What the predictions favor in a binder for RraB

Target, the ribonuclease E inhibitor RraB from Pyxidicoccus (possibly one domain of it): MSGKAGSDSTPAVVAEALALRELLQSTANPSTPHCFQHYLYFPSRDVGTAVAQQLQARGFTVESRLGADGVNWLVLASHHLPLEPRIVEAARSSLEQLAREHGGEYDGWEAAPVTE
Starting design, a 76-residue minibinder: SLPPGVPEYLVFYAGTFYQQLINLRTGTVLVIEIDENGEPARSAEIPYSEEERKFIETDAELRKLILERTIKKINQ

Here is the predicted structure of the unmutated complex.
């Protein structure tokens, strides 16, 4: 048991806030949208493929493939968000719940400014 | 902060205590360990190779392997 504090962990919530602060300090225009790429892992290809299709239907750009460990199925879901903590938190929480509902795990996000 | 026009990537893992900043201009990765109180603790900054540079923006699994490698440096 990873403990009841997985998504409720103070370090995880604070780390997200620090990452957003770093992005805000490094961007010339803080209202510039950023591409957020979320990592989701699932125990099988069939489950991962089904989730990937659902996320594509919701407007995410999705990559779906076997993960580097050769065991877990990776779903990479990308979309554009502003650097607003509440919006980022809501997106993360929604994807964490989706992953849990399908027996998978949400493994965090990366973000970069949208470039031309 | 980084020079304008150089993308930064921050890798945040739920349940992990690490944050990764990839500097595409300098060819370096900075990884910061976040302690249980949410404070920055140890860190390491290491270069990644020219071959890795070709794929670092598009290969998410490469970015995770670089993270794991850099964490090993923190722990040494």
């Amino acid at each position: 048991m990873s403990g009841k504090a997985g998504s409720d962990s103070t370090p995880a919530v604070v780390a997200e806030a620090l990452a957003l602060r770093e992005l805000l300090q490094s961007t010339a225009n803080p209202s510039t949208p950023h591409c957020f790429q979320h990592y989701l892992y699932f125990p099988s290809r069939d489950v991962g493929t089904a989730v990937a299709q659902q996320l594509q239907a919701r407007g995410f750009t999705v990559e779906s493939r076997l993960g580097a460990d050769g065991v877990n199925w990776l779903v990479l879901a990308s979309h554009h968000l502003p650097l607003e903590p509440r919006i980022v938190e809501a997106a993360r929480s929604s994807l964490e719940q989706l992953a849990r509902e399908h027996g998978g795990e949400y493994d965090g996000w990366e973000a970069a400014p949208v470039t031309e | 902060s980084l020079p304008p026009g150089v993308p930064e990537y921050l890798v945040f893992y739920a349940g992990t205590f690490y944050q990764q900043l990839i500097n595409l201009r300098t060819g370096t990765v900075l990884v910061i360990e976040i302690d249980e109180n949410g404070e920055p603790a140890r860190s390491a900054e290491i270069p990644y190779s020219e071959e890795e540079r070709k794929f670092i923006e598009t290969d998410a699994e490469l970015r995770k392997l670089i993270l794991e490698r850099t964490i090993k440096k923190i722990n040494q």

The site on the target combines a helix running from about Pro11 to Leu23, strand residues such as Gln37, Tyr39, Tyr41, Asp107 and Glu110, and a loop around Ala68. The starting binder meets it with two neighboring strands and its second helix. No laboratory measurement stands behind this account: the structures are modelled, and each effect is called from the prediction model's own score for the interface. Each round mutates the current lead, which at first is the starting design.

Q: The first round makes two mutations, Val11 to His and Arg63 to Tyr. How does the pair fare?

A: It is predicted to bind worse, so the starting design remains the current lead. There, Val11 on the first strand packs against the target's Glu110, while Arg63 on the second helix hydrogen-bonds to the target's Gln37 and forms a salt bridge with Glu110. The mutant has no reliably modelled interface to compare. Tyr carries no positive charge to pair with Glu110, which may contribute, but the share due to His11 is unknown.

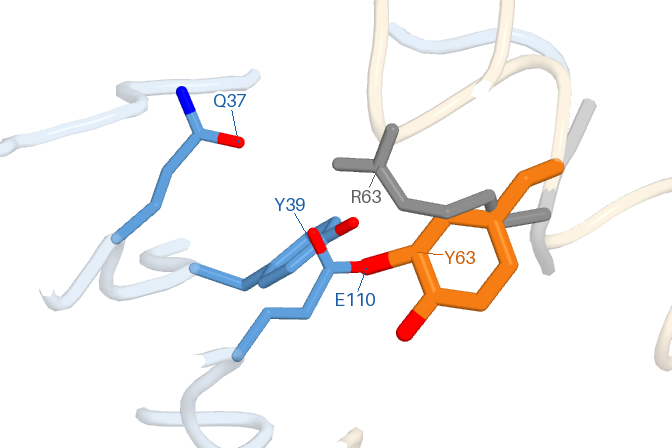
Close-up of Arg63 to Tyr, with the old side chain gray, the new one orange, and target residues Gln37, Tyr39 and Glu110 blue. Each close-up shows one of several predicted models, with close polar atoms joined by dashes; the text goes by what most predictions agree on, which may be fewer bonds.

Q: What if Phe12 becomes Met and Asp35 becomes Ile?

A: Predicted binding is about the same, and the current lead stays. On the first strand, Phe12 only grazes the target's Trp109, whereas Met12 packs on Glu110. In a loop, Asp35 sits at the edge of Pro11, while Ile35 packs on the target's Leu18. Elsewhere, the binder's Asp59 and Glu61 gain salt bridges with the target's Arg65, but Arg63 loses its hydrogen bond to Gln37. These gains and losses may roughly cancel.

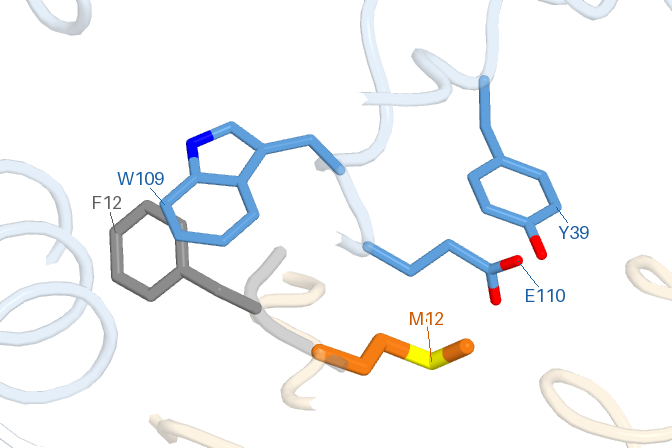
Phe12 to Met, with the old binder laid onto the new pose, near target residues Tyr39, Trp109 and Glu110.

Q: Next come Leu10 to Asn and Arg63 to Ser. Do they help?

A: No, this is a large predicted loss, and the lead is unchanged. Leu10 on the first strand lies at the fringe of the target's Ala111; Arg63 holds Gln37 and Glu110. Ser is short and uncharged, so it cannot replace the salt bridge, a probable part of the problem. No trustworthy pose shows what Asn10 does.

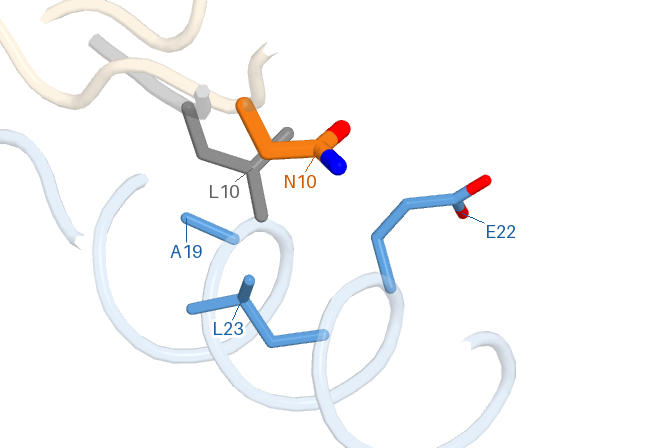
Close-up of Leu10 to Asn with target residues Ala19, Glu22 and Leu23.

Q: How does the design respond to Glu36 to Met with Lys64 to Pro?

A: It scores below the current lead, which stays in place. Glu36, in a loop, has only marginal contact with the target's Pro11. Lys64, on the second helix, packs on the target's Tyr39 and forms a salt bridge with Asp107. Pro lacks that charge and fits poorly within helices, so it is the likelier culprit, though the two mutations were not separated.

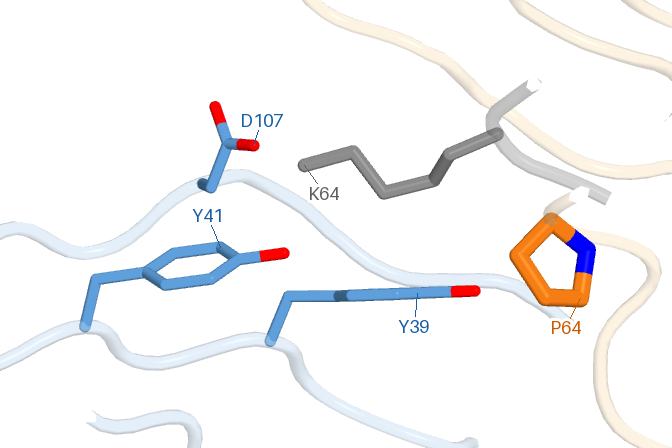
Lys64 to Pro, laid onto the earlier design's pose, with target residues Tyr39, Tyr41 and Asp107.

Q: Could two large aromatics do better, with Glu36 to Trp and Arg63 to Trp?

A: The pair is predicted to bind far worse, and the lead holds. Arg63's hydrogen bond to Gln37 and salt bridge with Glu110 are at stake again, while Glu36 had little contact to lose. Trp offers bulk but no positive charge, which may be why it fails to stand in for Arg. The model settles on no dependable interface.

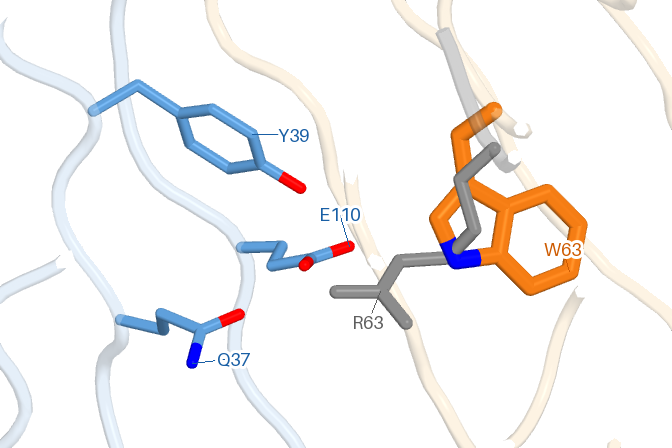
Close-up of Arg63 to Trp with target residues Gln37, Tyr39 and Glu110.

Q: What follows from Tyr13 to Phe together with Arg63 to Tyr?

A: Predicted binding is far weaker, so neither mutation is kept. Tyr13, on the first strand, packs on the target's Asp107. Phe keeps the ring but drops the polar hydroxyl, which may suit an acidic neighbor less well. Arg63's charge is lost in the same round, so the damage cannot be assigned to either position.

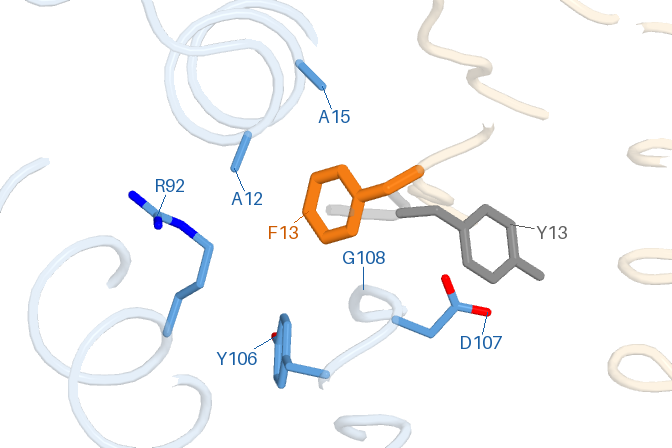
Close-up of Tyr13 to Phe with target residues Ala12, Ala15, Arg92, Tyr106, Asp107 and Gly108.

Q: And Gln19 to Met with Lys64 to Leu?

A: There is no clear predicted change, and the current lead stays. Gln19, on the second strand, packs on the target's Ala19; Met19 reaches Leu18, Ala19 and Glu22. Leu64 still packs on Tyr39 but gives up the salt bridge with Asp107, and the backbone of the binder's Ala60 loses its hydrogen bond to Tyr39. The wider packing by Met19 may offset those losses.

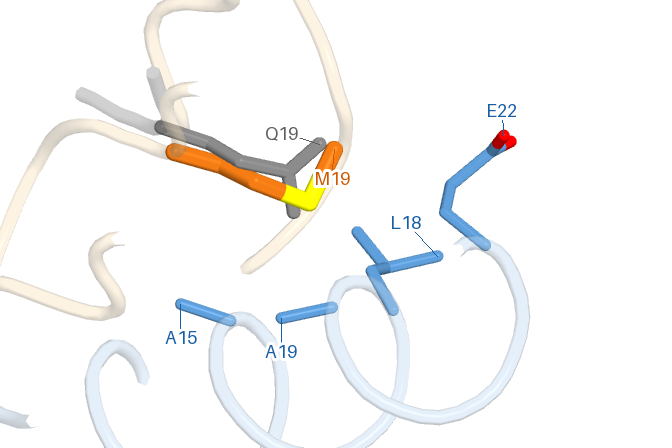
Close-up of Gln19 to Met with target residues Ala15, Leu18, Ala19 and Glu22.

Q: What do Tyr13 to Pro and Ala14 to Leu do to the first strand and the loop after it?

A: They are expected to reduce affinity greatly, and the lead is retained. Tyr13 packs on Asp107, and Ala14 comes only marginally near the target's Gly108. Pro removes the aromatic side chain and tends to disrupt strands, a reasonable suspect. Leu14 is bulkier than Ala, but its own effect is not isolated.

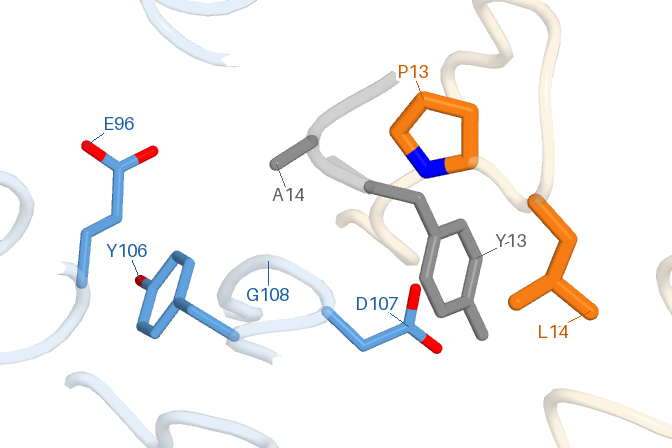
Tyr13 to Pro and Ala14 to Leu, laid onto the earlier design's pose, with target residues Glu96, Tyr106, Asp107 and Gly108.

Q: Can the interface tolerate Phe12 to Ala plus Arg63 to Leu?

A: The prediction is a loss, leaving the lead as it was. Phe12 has slight contact with Trp109, and Arg63 carries the polar links to Gln37 and Glu110. Ala is much smaller than Phe, and Leu is uncharged; either change could weaken the interface, and this round cannot tell them apart.

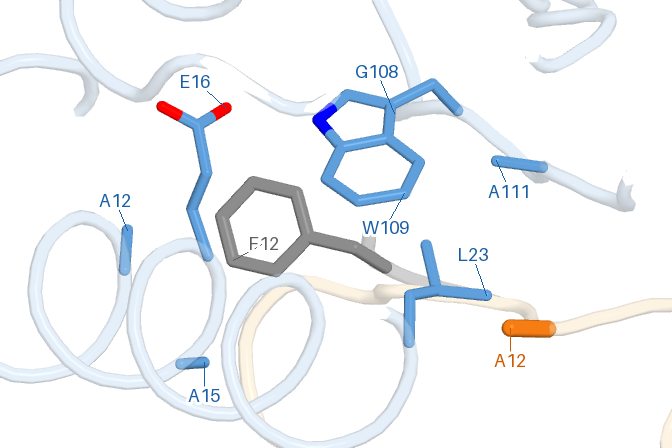
Phe12 to Ala, laid onto the earlier design's pose, with target residues Ala12, Ala15, Glu16, Leu23, Gly108, Trp109 and Ala111.

Q: Tyr13 to Phe returns, this time with Glu61 to Lys. What is the result?

A: Another large predicted loss, and no change of lead. Glu61, on the second helix, hydrogen-bonds to the target's Tyr41 and, through its side chain, to the backbone of Ala68. It also packs on Ala68 and Leu74. Lys reverses the charge there, with the target's Arg65 nearby, so repulsion is plausible. Phe13 may add to the harm.

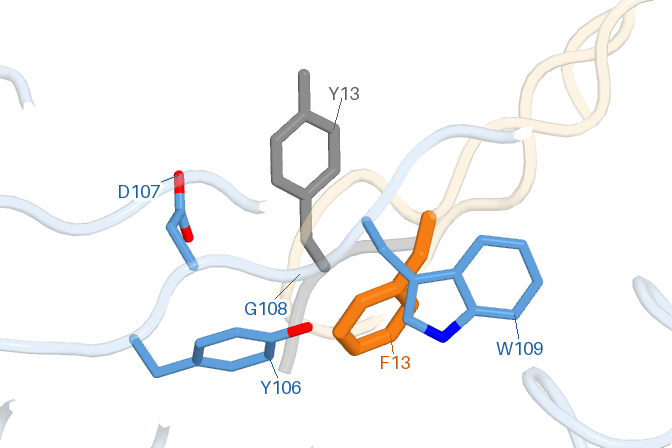
Tyr13 to Phe, laid onto the earlier design's pose, with target residues Tyr106, Asp107, Gly108 and Trp109.

Q: Does Val11 to Thr work alongside Arg63 to Tyr?

A: It scores far below the lead, which is kept. Val11's packing on Glu110 and Arg63's salt bridge with that same residue are both put at risk. Thr is similar in size to Val but more polar; the missing charge at position 63 is the clearer chemical change. No confident interface emerges to confirm this.

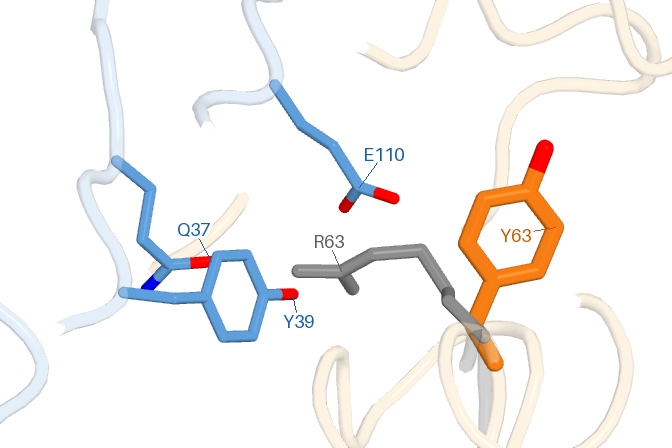
Close-up of Arg63 to Tyr with target residues Gln37, Tyr39 and Glu110.

Q: What about the loop mutations Asp35 to Leu and Glu36 to Asp?

A: Predicted binding hardly moves, and the lead stays. Both original residues skirt the target's Pro11, and so do both replacements. With so little contact before or after, a small effect is unsurprising.

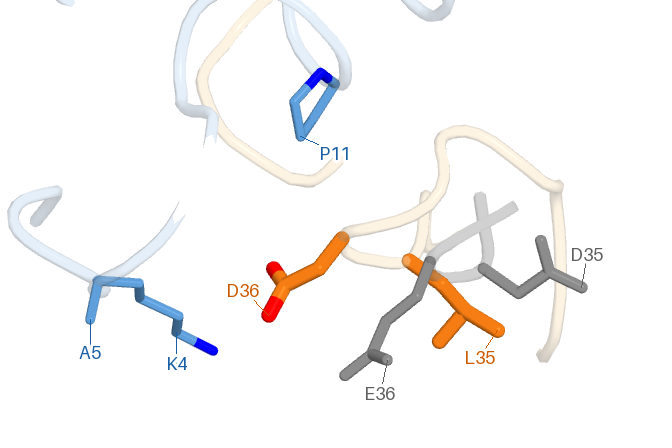
Close-up of Asp35 to Leu and Glu36 to Asp with target residues Lys4, Ala5 and Pro11.

Q: Now two neighbors on the second helix change: Arg63 to Tyr and Lys64 to Ala. What happens?

A: The double mutant is predicted to bind worse, and the lead is unchanged. Two positive charges disappear, one paired with Glu110 and the other with Asp107. Ala64 is also too short to replace Lys64's packing on Tyr39. Losing both charges facing an acidic patch is a likely cause, though their shares are unresolved.

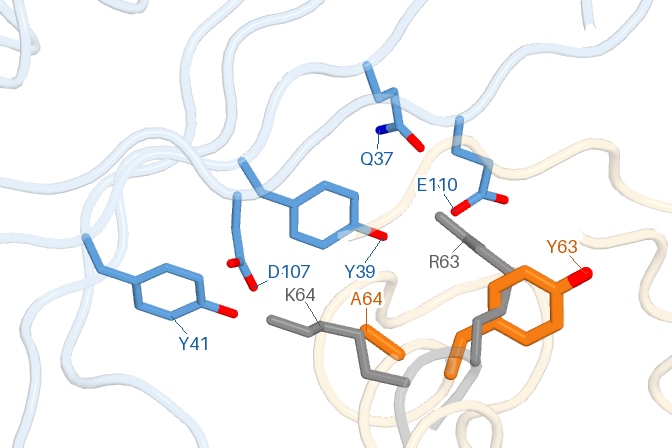
Close-up of Arg63 to Tyr and Lys64 to Ala with target residues Gln37, Tyr39, Tyr41, Asp107 and Glu110.

Q: Would Lys suffice at position 63 if Glu61 becomes Ile?

A: This combination is expected to reduce affinity, so the lead survives. Lys63 retains a positive charge, but Ile61 cannot make Glu61's side-chain hydrogen bonds to Tyr41 and the backbone of Ala68. That loss may matter most, yet the round does not show whether Lys63 is acceptable by itself.

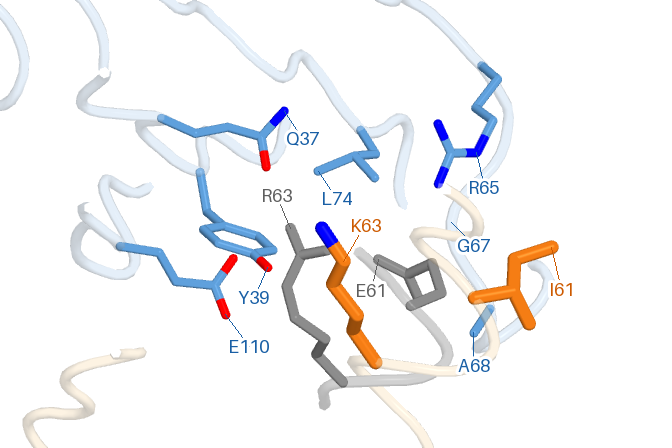
Glu61 to Ile and Arg63 to Lys, laid onto the earlier design's pose, with target residues Gln37, Tyr39, Arg65, Gly67, Ala68, Leu74 and Glu110.

Q: How do Leu10 to Met and Gly38 to His compare?

A: Predicted binding is weaker, and neither is carried forward. Leu10 just reaches Ala111, and Gly38, in a loop, lies at the margin of the target's Val14 and Leu18. His is far larger than Gly and might crowd that spot, but the contacts do not settle the cause.

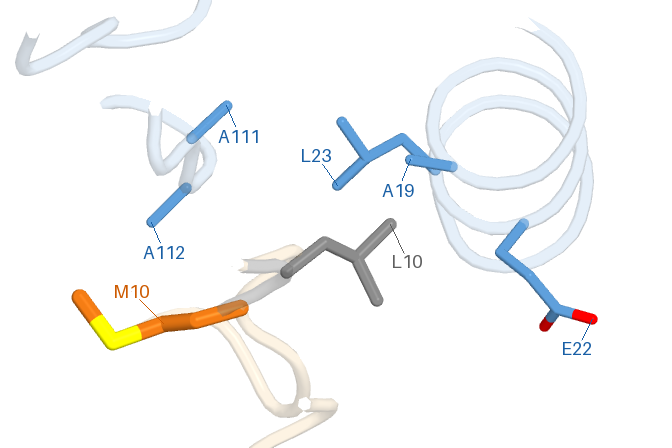
Leu10 to Met, laid onto the earlier design's pose, with target residues Ala19, Glu22, Leu23, Ala111 and Ala112.

Q: What comes of Phe12 to Ser and Lys64 to Val?

A: A large predicted loss, with the lead still the starting design. Ser is small and polar where Phe12 lay beside Trp109. Val64 lacks the charge that pairs with Asp107 and is shorter than Lys. Reduced hydrophobic bulk at position 12 is one plausible reason, but both positions changed.

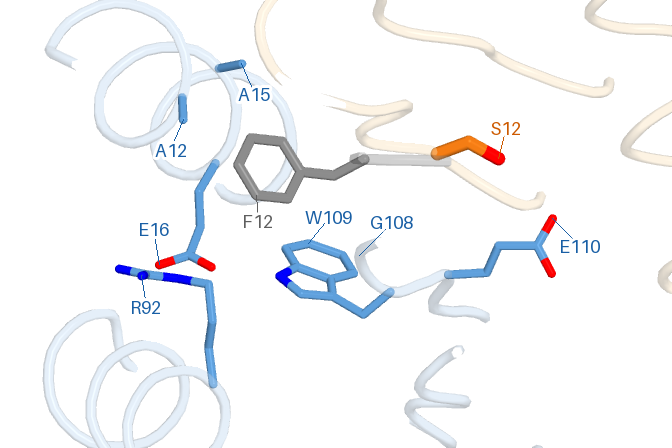
Phe12 to Ser, laid onto the earlier design's pose, with target residues Ala12, Ala15, Glu16, Arg92, Gly108, Trp109 and Glu110.

Q: The first strand changes again, with Leu10 to Gln and Val11 to Tyr. What is the effect?

A: The pair is predicted to bind far better and becomes the current lead, with both mutations carried forward. Gln10 packs on the target's Leu23, and its backbone bonds to that of Ala111. Tyr11 packs on Glu110 and also hydrogen-bonds to it, something Val could not do through its side chain. The binder shifts: Phe12 now packs on the target's Arg92 and Phe17 on Ala19, while Arg63 loses its hydrogen bond to Gln37. Tyr's added polar and aromatic contact probably helps, but the credit is shared.

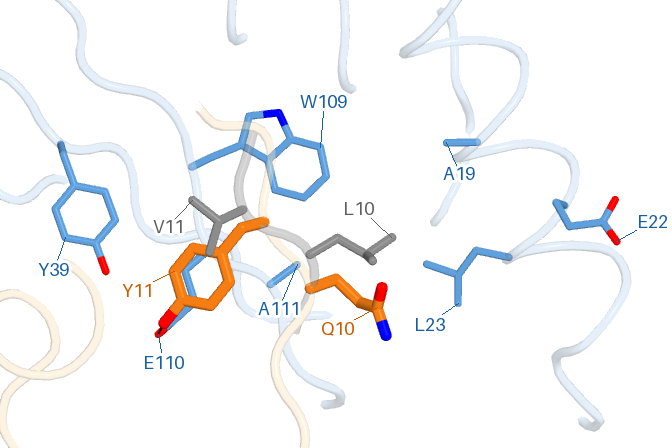
Close-up of Leu10 to Gln and Val11 to Tyr with target residues Ala19, Glu22, Leu23, Tyr39, Trp109, Glu110 and Ala111.

Q: On this new lead, what do Phe17 to Tyr and Lys54 to Glu bring?

A: A predicted gain, plain rather than large, so both join the current lead. Phe17, on the second strand, packs on the target's Ala15, Glu16, Ala19 and Trp109; Tyr17 instead packs on Ala15, Leu18, Ala19 and Glu22. Its hydroxyl may suit the more polar edge near Glu22. Position 54, on the first helix, has no steady target contact before or after, so its contribution is unexplained.

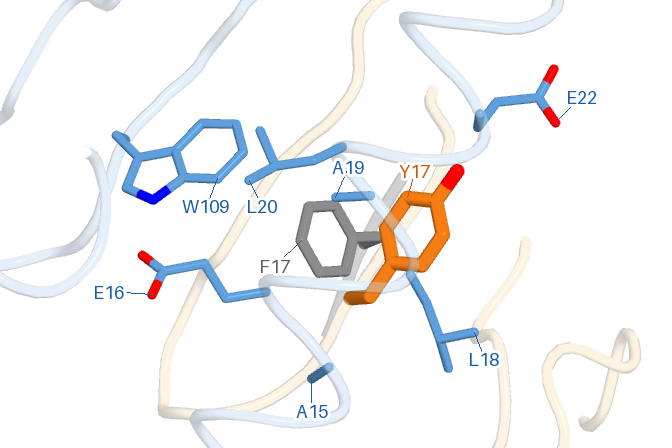
Close-up of Phe17 to Tyr with target residues Ala15, Glu16, Leu18, Ala19, Leu20, Glu22 and Trp109.

Q: Are the two new hydroxyls needed, or will Tyr11 to Phe and Tyr17 to Phe do?

A: The double mutant scores below the lead, which keeps both tyrosines. Phe11 still packs on Tyr39 and Glu110 but loses the hydrogen bond to Glu110. Phe17 keeps only its packing on Ala19, and Gln10 no longer packs on Glu22. Loss of the hydroxyls is a likely reason, though the round does not say which one matters more.

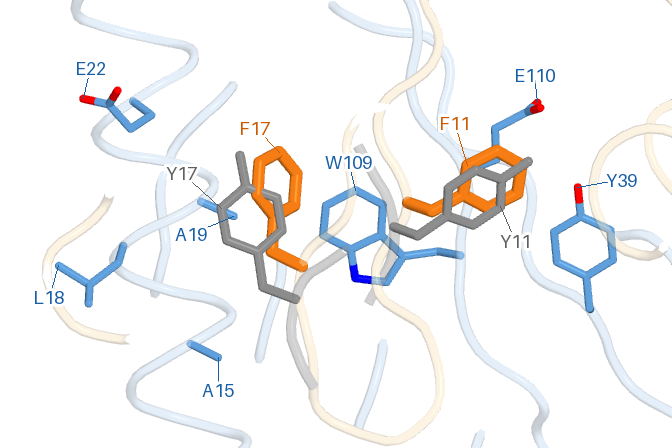
Close-up of Tyr11 to Phe and Tyr17 to Phe with target residues Ala15, Leu18, Ala19, Glu22, Tyr39, Trp109 and Glu110.

The overall best carries Leu10 to Gln, Val11 to Tyr, Phe17 to Tyr and Lys54 to Glu, and is predicted to bind far better than the start.
Final design: SLPPGVPEYQYFYAGTYYQQLINLRTGTVLVIEIDENGEPARSAEIPYSEEEREFIETDAELRKLILERTIKKINQ

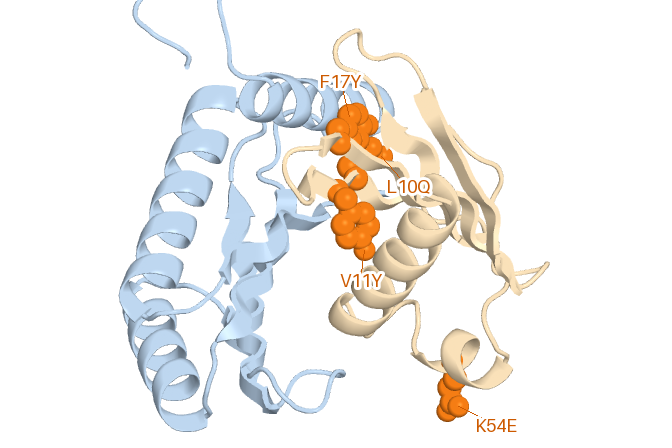
The whole final complex, target pale blue and binder pale orange, with the side chains that differ from the start as orange spheres.

Q: What does this target want from a binder?

A: The predictions favor a first strand with Gln at 10 and Tyr at 11, the latter packing on Tyr39 and hydrogen-bonding to Glu110. Position 12 seems to want a large hydrophobic side chain: Phe serves, Met is tolerated, and the rounds with Ala or Ser lose. Tyr13 is best left alone, as every round changing it does far worse, always with a second mutation. Tyr at 17 suits the helix surface around Ala15 to Glu22.

On the second helix, Glu61 answers Tyr41, Arg65 and the backbone of Ala68, while Arg63 pairs with Glu110. Every round replacing either one loses, though never in isolation. At 64, Lys pairs with Asp107, but Leu is tolerated, so reach over Tyr39 may count as much as charge; avoid Pro, and be wary of Ala and Val. Loop positions 35 and 36 tolerate modest changes. In the final model, the binder's Glu8 lies near Glu22 and its Glu68 near Asp107, like charges that a future design might relieve, though no round tests this.